Edits to an antibody Fv against a Pseudonocardiaceae antitoxin

Target antitoxin, possibly a single domain of the protein: MAKLLRKLTVVAGAAGAARQYVKKNPDKVNRVAEQAGRFINKRTKGKYHGKVDDAIRKVQTATDKVARS

Starting Fv, numbered sequentially along each chain: VH: QVQLVQSGSELKKPGASVKVSCKASGYTFTDYDMHWVRQAPGQGLEWMGWIFTGTGEPTYADDFKGRFVFSLDTSVSTAYLQISSLKAEDTAVYYCARAKLSLGALDYWGQGTLVTVSS VL: DIVMTQSPLSLPVTPGEPASISCKSSQSLTLSDSGSSSLAWYLQKPGQSPQLLIYWASKRFSGVPDRFSGSGSGTDFTLKISRVEAEDVGVYYCKQSYEWLAFGQGTKLEIK

Structure prediction before any mutation:
Amino acid sequence: MAKLLRKLTVVAGAAGAARQYVKKNPDKVNRVAEQAGRFINKRTKGKYHGKVDDAIRKVQTATDKVARS
Amino acid sequence: QVQLVQSGSELKKPGASVKVSCKASGYTFTDYDMHWVRQAPGQGLEWMGWIFTGTGEPTYADDFKGRFVFSLDTSVSTAYLQISSLKAEDTAVYYCARAKLSLGALDYWGQGTLVTVSS
Amino acid sequence: DIVMTQSPLSLPVTPGEPASISCKSSQSLTLSDSGSSSLAWYLQKPGQSPQLLIYWASKRFSGVPDRFSGSGSGTDFTLKISRVEAEDVGVYYCKQSYEWLAFGQGTKLEIK
Repeated sequence: MAKLLRKLTVVAGAAGAARQYVKKNPDKVNRVAEQAGRFINKRTKGKYHGKVDDAIRKVQTATDKVARS
Repeated sequence: QVQLVQSGSELKKPGASVKVSCKASGYTFTDYDMHWVRQAPGQGLEWMGWIFTGTGEPTYADDFKGRFVFSLDTSVSTAYLQISSLKAEDTAVYYCARAKLSLGALDYWGQGTLVTVSS
Repeated sequence: DIVMTQSPLSLPVTPGEPASISCKSSQSLTLSDSGSSSLAWYLQKPGQSPQLLIYWASKRFSGVPDRFSGSGSGTDFTLKISRVEAEDVGVYYCKQSYEWLAFGQGTKLEIK
């Protein structure tokens, strides 16, 4: 679980090469992150969705910052 | 414009079954999971569980493992709650509510469906 | 299981005065990595379904007036209304989603 959460954060936190895609497509990136989190919650039956939800919140905060830069 | 519209009130006798519907609009139904919440008359909110709208796999809170069944029809963007072998203590308002992970919260709720079970 | 305890259970308030509602959890709701708390507040106005007010302990949901504010961390959380209006009457629920999901028992705010 923790490794999957870290992978979601890193992927959606936008590597420098992916920054321009995020800037042009922030809603799509945020939607993909939400779907990844939902898949993790399905696997854990939502028992630990506090950690998953927080990871998704971090992704959306990061994409919002990139979209405005 | 996200909206969850539930089916109308139901009056049932003990031992019968009921199926409550929750039709979603204004968003892609399978992108957000659905929760069910019960409120007995004069009482607080009680979480019943949730359903993964991607495949229809339900998860129930411990008190709702048994006679309560969550299901979906994604072709009409609708979630269902079925209650079998109805008891008087099942009398309540039943809500559907959409989950948004980035908020850690249930952001939109249906209007509620009153199910009354009396002999 | 995480138990959510609200106080007071009934809160009569004079219009224009502040109101404060407490919510305590049996376990910490704060995520150690981020410091965020998996705590939300809902209002159920008379005859209506619940509506989201506050999420992540302190963030206002879209359309919620700024007289509503949330605070707290760990096991102790507070919802404040800086100046109560007639439209604020109803039952306020806190909700944890740190582990599974549970509501507090509710606080009924009414005008006296």

All structures and binding effects described here are computed predictions, and none has been measured.

Design 1. The edit is VL Ser36→Met in CDR-L1, where the serine hydrogen-bonds to target Asp54 and Arg57. The modeled complex suggests that this tightens binding relative to the starting design, and the variant becomes the incumbent. Met36 gives up those hydrogen bonds and lies against Arg57. A long, flexible side chain can cover the aliphatic part of an arginine, which may be worth more here than polar bonds that compete with water.

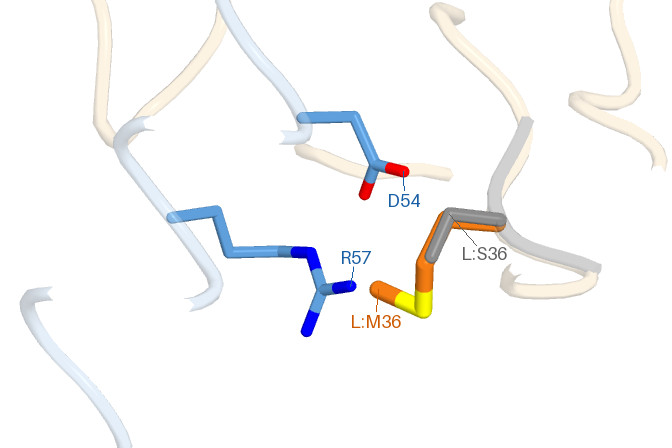
VL Ser36→Met beside target Asp54 and Arg57, with the old side chain in gray, the new one in orange and target residues in blue. Throughout, dashed lines are the polar contacts of just the one model drawn; the discussion ignores those that don't recur across predictions.

Design 2. The edit is VH Asp31→Ala in CDR-H1. The aspartate rests against target Gln35, and its backbone hydrogen-bonds to Gln35 and Arg38. The variant should bind about as well as the incumbent, and it is not kept. Ala31 loses the packing but retains the backbone bonds, so this position seems to contribute mainly through its main chain.

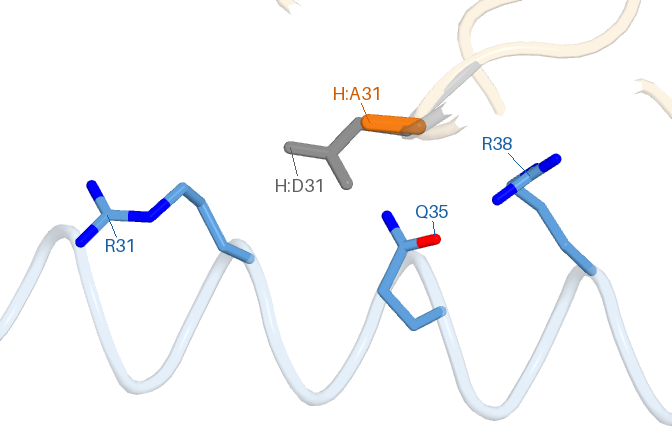
VH Asp31→Ala with target Arg31, Gln35 and Arg38.

Design 3. VH Asp31→Ala returns, together with VH Gly54→Leu in CDR-H2 and VL Ser38→Pro in CDR-L1. Asp31 meets target Gln35 and Arg38 as before, Gly54 only grazes Arg38, and Ser38 only grazes Gly50. The prediction for this binder is essentially unchanged binding, so the incumbent stays. Ala31 again holds its backbone bonds, Leu54 reaches target Phe39, and Pro38 settles against Gly50, while VL Tyr98 loses its backbone hydrogen bond to Gly50. The new nonpolar contacts and the lost bond may cancel, although the separate effects are unresolved.

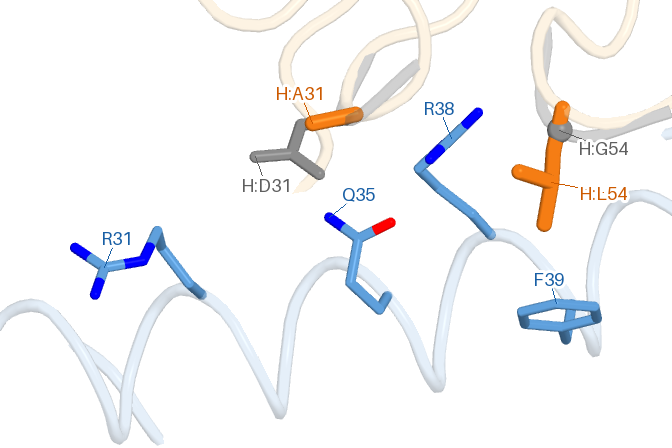
VH Asp31→Ala and VH Gly54→Leu with target Arg31, Gln35, Arg38 and Phe39.

Design 4. The edits are VH Phe52→Asp in CDR-H2, VH Lys100→Tyr in CDR-H3 and VL Trp56→Tyr in CDR-L2. Phe52 lies against target Arg38 and Lys42, Lys100 is at the edge of contact with Glu34, and Trp56 covers Asp53, Asp54 and Arg57. The computed binding outlook is strongly negative, and the edits are dropped. The model cannot place this variant reliably, so there are no new contacts to read. Removing one aromatic surface and shrinking another could cost much of the packing, but no single edit can be blamed.

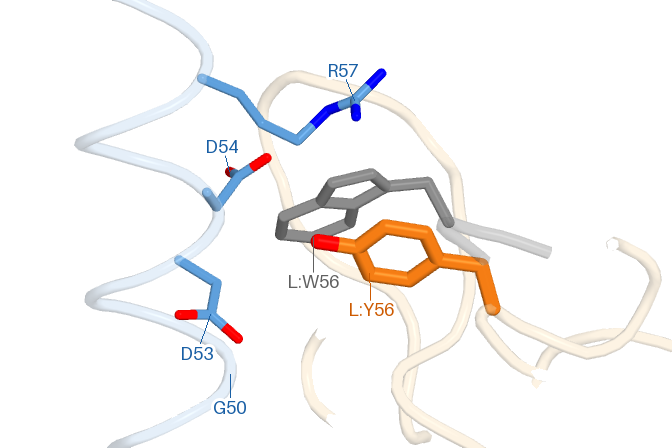
VL Trp56→Tyr with target Gly50, Asp53, Asp54 and Arg57.

Design 5. This design combines VH Asp33→Val in CDR-H1, VH Gly54→Tyr and VL Ser38→Gln. Asp33 presses against target Arg38 and forms a salt bridge with it, whereas Gly54 and Ser38 have only marginal contact with Arg38 and Gly50, respectively. Set against the incumbent, the variant is predicted to bind far more weakly and is discarded. No dependable bound arrangement emerges. Valine cannot balance the charge on Arg38, which makes it a plausible cause, though the larger side chains at the other positions might also crowd the interface.

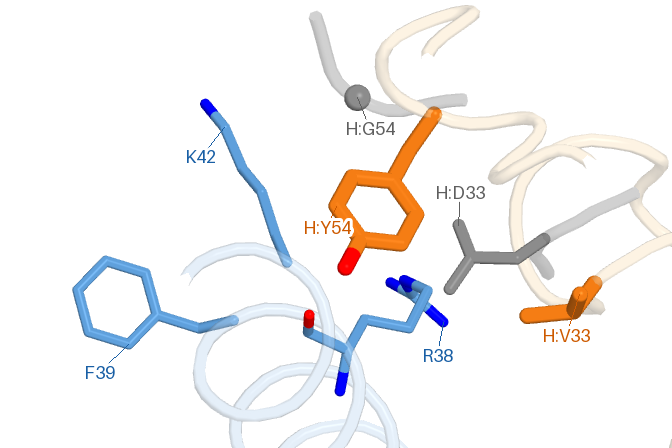
VH Gly54→Tyr and VH Asp33→Val with target Arg38, Phe39 and Lys42.

Design 6. VH Gly54→Leu is now paired with VH Ala99→Asp in CDR-H3. The glycine just brushes target Arg38, and the alanine just brushes Glu34. For predicted binding the pair is beneficial, and this design becomes the incumbent, with VL Met36 carried along. Leu54 packs against target Phe39, and Asp99 hydrogen-bonds to His49 despite sitting near the like charge of Asp53. VH Lys100 gains a salt bridge with Glu34. In exchange, VH Glu57 loses its salt bridge with Lys45, and VH Asp31 and VH Leu101 slip off Gln35 and Asp53, respectively. Covering a phenylalanine with leucine is chemically attractive, but Leu54 was also present in the neutral design 3, so the gain can only be credited to the pair.

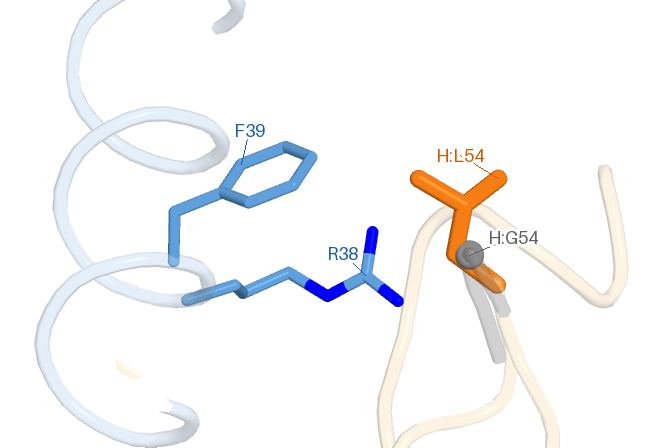
VH Gly54→Leu with target Arg38 and Phe39.

Design 7. The edit is VL Tyr98→Ile in CDR-L3, where the tyrosine makes a backbone-to-backbone hydrogen bond with target Gly50. The modeled complex suggests that binding is about the same as for the incumbent, which is retained. Ile98 makes the same bond, and VH Glu57 recovers its salt bridge with Lys45. As at VH position 31, a contact made by the main chain appears to tolerate a different side chain.

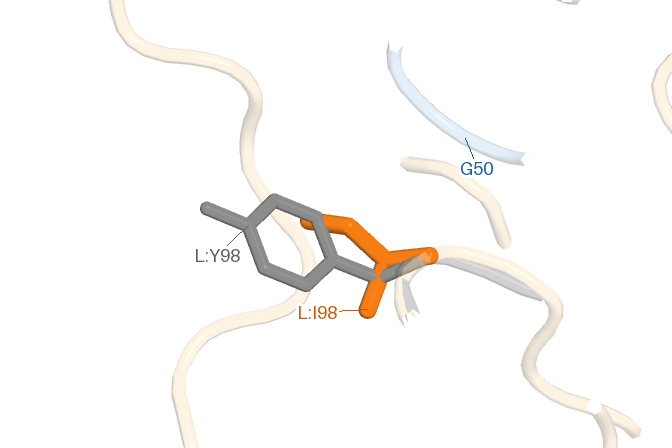
VL Tyr98→Ile with target Gly50.

Design 8. The edits are VH Phe52→Leu and VL Ser97→Leu in CDR-L3. In the incumbent, Phe52 lies across target Arg38, Phe39 and Lys42, and Ser97 pairs its backbone with that of Gly50. This variant should bind much less tightly than the incumbent, and it is set aside. Leu52 touches the same residues as the phenylalanine, and Leu97 keeps the backbone bond while adding contact with His49. Elsewhere, VH Trp50 loses its packing on Lys42 and its hydrogen bond to the Lys45 backbone, and VH Asp31 loses its backbone bond to Gln35. VH Glu57 and VH Leu101 gain packing on Lys42 and Asp53, respectively. The contacts at the edited sites do not explain so large a drop, and the losses around them may reflect a poorer overall fit.

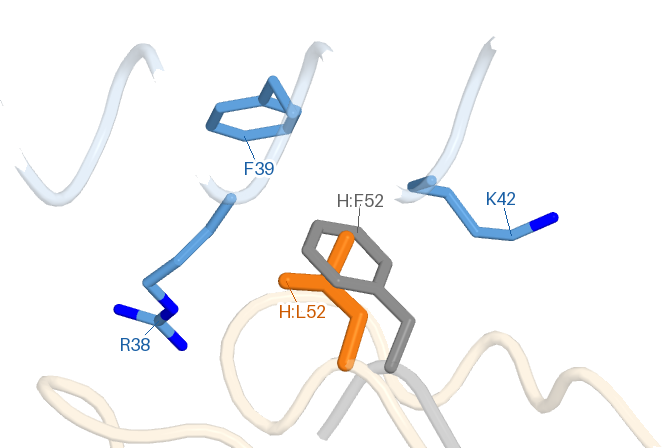
VH Phe52→Leu with target Arg38, Phe39 and Lys42.

Design 9. The edit is VH Leu101→Gly in CDR-H3. The leucine sits among target Gly37, Arg38, His49 and Ile56. This binder is predicted to bind far worse, so the incumbent stands. The model finds no trustworthy placement for the variant. Leu101 bridges helical stretches on either side of the target's Lys45–Gly46 loop and probably serves as a hydrophobic anchor. Glycine would leave that space empty and make CDR-H3 more flexible.

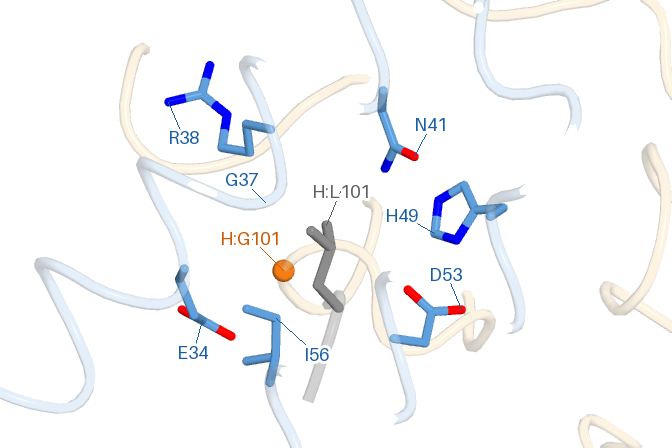
VH Leu101→Gly, with the variant overlaid on the earlier design's pose, among target Glu34, Gly37, Arg38, Asn41, His49, Asp53 and Ile56.

Design 10. The edits are VH Phe52→Ile and VH Asp99→Arg. Phe52 contacts target Arg38, Phe39 and Lys42, while Asp99 hydrogen-bonds to His49 and lies close to Asp53. The predicted outlook for binding is negative, and neither edit is carried forward. Arg99 packs against His49 and replaces the like-charge pairing with a salt bridge to Asp53. Ile52, however, reaches only Lys42. VH Leu54 loses Phe39, and VH Trp50 and VH Glu57 lose their packing and salt bridge, respectively, with Lys42. The weakened CDR-H2 patch may outweigh the better charge match, though the edits are not tested apart.

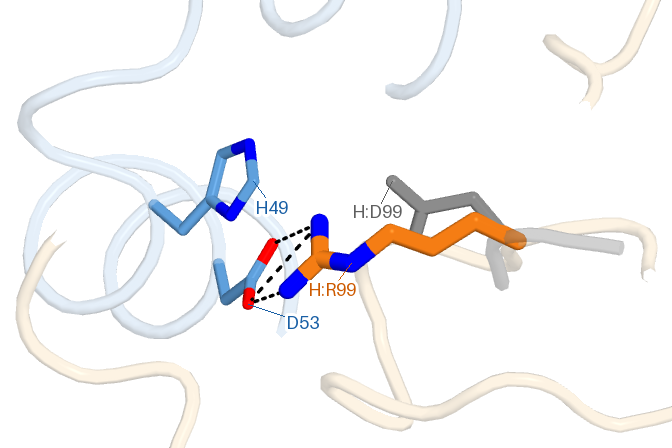
VH Asp99→Arg with target His49 and Asp53.

Design 11. The edit is VL Ser34→Val in CDR-L1, where the serine hydrogen-bonds to target Asp54. Compared with the incumbent, the variant is expected to bind more weakly, and it is not adopted. Val34 makes no lasting contact with the target. VL Ser32 picks up a hydrogen bond to Asp54 and VH Lys100 packs against Glu34, apparently without making up the loss. Unlike Met36 in design 1, this nonpolar replacement removes a hydroxyl and finds no surface to cover.

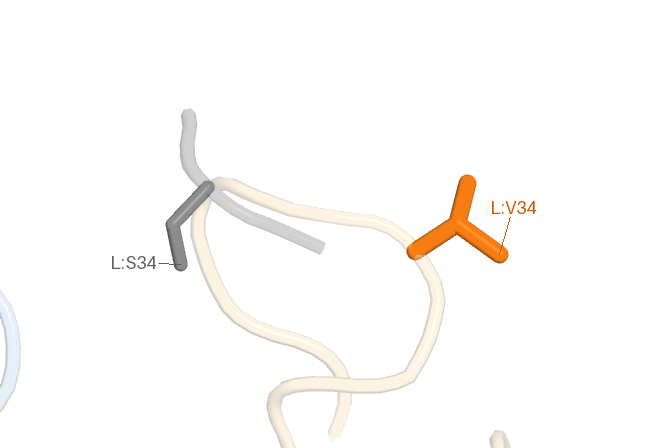
VL Ser34→Val, with the old binder overlaid on the new pose and no target residue near enough to be drawn.

Design 12. The edit is VH Ser102→Thr in CDR-H3. The serine hydrogen-bonds to target Glu34 and Gln60, and its backbone also bonds to Glu34. The edit is harmful to modeled binding, and the serine stays. Thr102 rests against Ile56 and Gln60 but makes none of those hydrogen bonds. Neighboring VH Leu101 trades Ile56 for Asp53, and VH Glu57 regains its salt bridge with Lys45. Threonine keeps the hydroxyl, but its extra methyl group probably shifts the loop enough to spoil the bonding geometry.

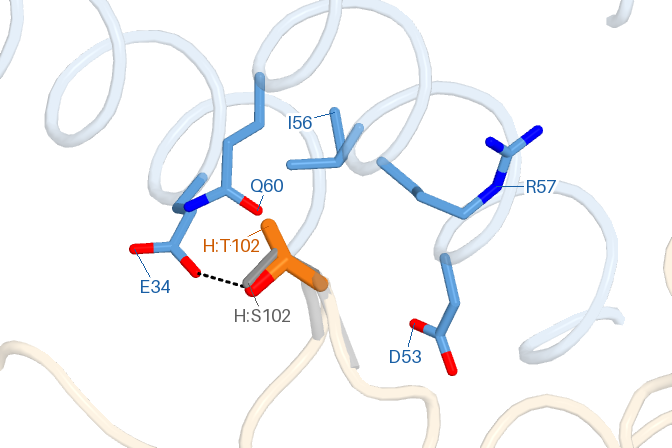
VH Ser102→Thr with target Glu34, Asp53, Ile56, Arg57 and Gln60.

Design 13. The edits are VH Glu57→Arg in CDR-H2, VH Lys100→Arg and VH Leu101→Glu. Glu57 forms a salt bridge with target Lys42, Lys100 forms one with Glu34, and Leu101 is lodged among Gly37, Arg38, His49 and Ile56. The modeled result suggests greatly loosened binding, and the incumbent is unchanged. The variant's position on the target is too uncertain to assign contacts. Arg57 would face a positive lysine, and Glu101 would put a charge where leucine packed, near target Asp53. The latter fits design 9, but the individual effects remain unknown.

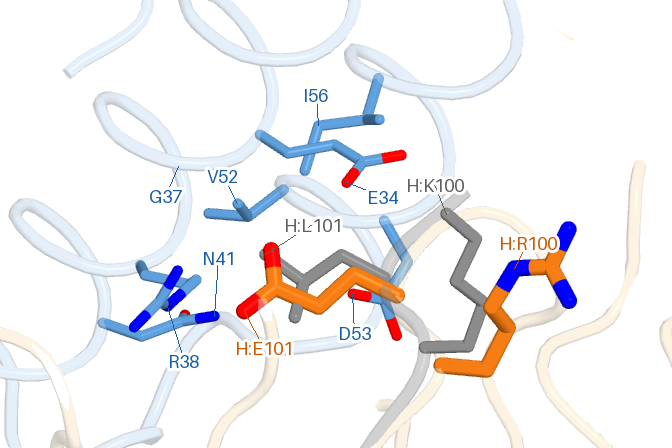
VH Leu101→Glu and VH Lys100→Arg with target Glu34, Gly37, Arg38, Asn41, Val52, Asp53 and Ile56.

Design 14. This design combines VH Asp31→Ala and VH Tyr32→His in CDR-H1 with VH Gly104→Asn in CDR-H3. Asp31 bonds through its backbone to target Gln35 and Arg38, Tyr32 skims Glu34 and Arg38, and Gly104 skims Asp53. The variant should bind more tightly than the incumbent, and it takes over with all three edits. Ala31 preserves the backbone bonds, His32 has only slight contact with Arg38, and Asn104 both hydrogen-bonds to Asp53 and packs against it. New packing also appears between VH Glu57 and Lys42, VH Leu101 and Asp53, and VL Met36 and Asp54. VH Asp99 and VH Leu101 lose His49, and VH Thr59 loses Lys45. An amide donor suits the Asp53 carboxylate, and Ala31 alone was neutral earlier, so Asn104 is a plausible contributor, though it is not isolated from His32.

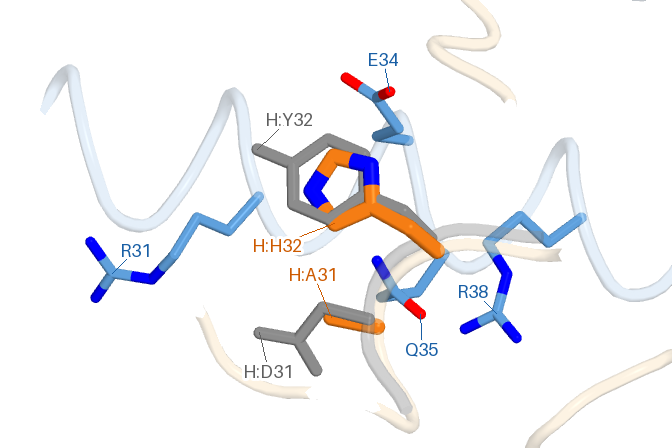
VH Asp31→Ala and VH Tyr32→His with target Arg31, Glu34, Gln35 and Arg38.

Design 15. The edits are VH Thr55→Ser in CDR-H2, VL Asp33→Tyr in CDR-L1 and VL Glu99→Tyr in CDR-L3. Thr55 lightly touches target Lys42, VL Asp33 forms a salt bridge with Lys58 while lying near the like-charged Asp54, and Glu99 rests against Lys47. The computed effect on this binder is much worse binding, and the edits are rejected. No reliable complex is obtained. Replacing acidic residues beside target lysines with bulky, neutral rings may cost both electrostatic attraction and fit, but the cause cannot be narrowed to one edit.

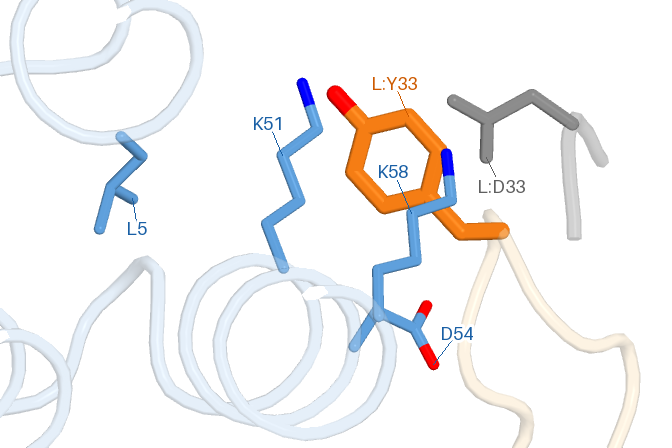
VL Asp33→Tyr with target Leu5, Lys51, Asp54 and Lys58.

The best design overall is design 14, which carries VH Ala31, His32, Leu54, Asp99 and Asn104 along with VL Met36. Its interface is modeled with confidence, and it is predicted to bind far better than the starting Fv.

Final sequence: VH: QVQLVQSGSELKKPGASVKVSCKASGYTFTAHDMHWVRQAPGQGLEWMGWIFTLTGEPTYADDFKGRFVFSLDTSVSTAYLQISSLKAEDTAVYYCARDKLSLNALDYWGQGTLVTVSS VL: DIVMTQSPLSLPVTPGEPASISCKSSQSLTLSDSGMSSLAWYLQKPGQSPQLLIYWASKRFSGVPDRFSGSGSGTDFTLKISRVEAEDVGVYYCKQSYEWLAFGQGTKLEIK

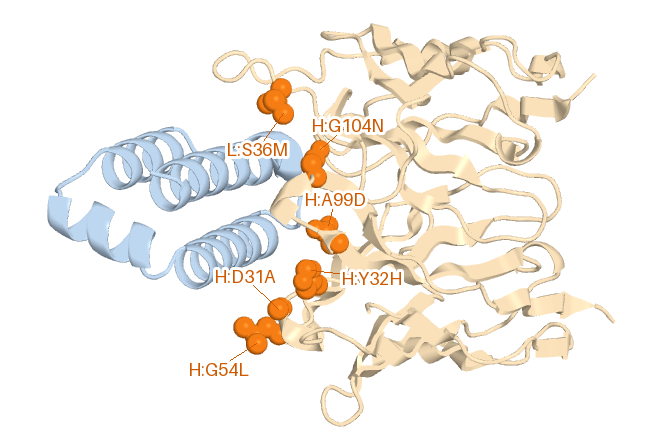
The whole final complex, with the target in pale blue, the binder in pale orange and the side chains that differ from the start as orange spheres.

The predictions favor a binder that spans the target's helical surface from Glu34 to Gln60, with a hydrophobic side chain at VH Leu101 set among Gly37, Arg38 and Ile56. Aromatic residues cover the surrounding surface: VH Phe52 on Arg38, Phe39 and Lys42, VH Trp50 and VL Trp100 at the Lys45–Gly46 loop, and VL Trp56 on Asp53, Asp54 and Arg57. Every variant that replaces Phe52 fares worse, though each carries other edits. Longer nonpolar side chains suit positions where they reach a surface, as VL Met36 does on Arg57 and VH Leu54 may do on Phe39.

Around this packing, the favored design matches charges, with VH Asp33 at Arg38, VH Glu57 at Lys42 and Lys45, VL Asp33 at Lys58 and VH Lys100 at Glu34. Small hydrogen-bonding residues fit at VL Ser34, facing Asp54, and VH Ser102, facing Gln60, while VH Asn104 offers a donor to Asp53. VH position 31 and VL position 98 bond through their backbones and tolerate the replacements tried. The predictions argue against removing the Leu101 side chain or putting a β-branched residue in place of VL Ser34 or VH Ser102. Less directly, they also disfavor giving up the aromatic surfaces or the acidic partners of the target's lysines and Arg38.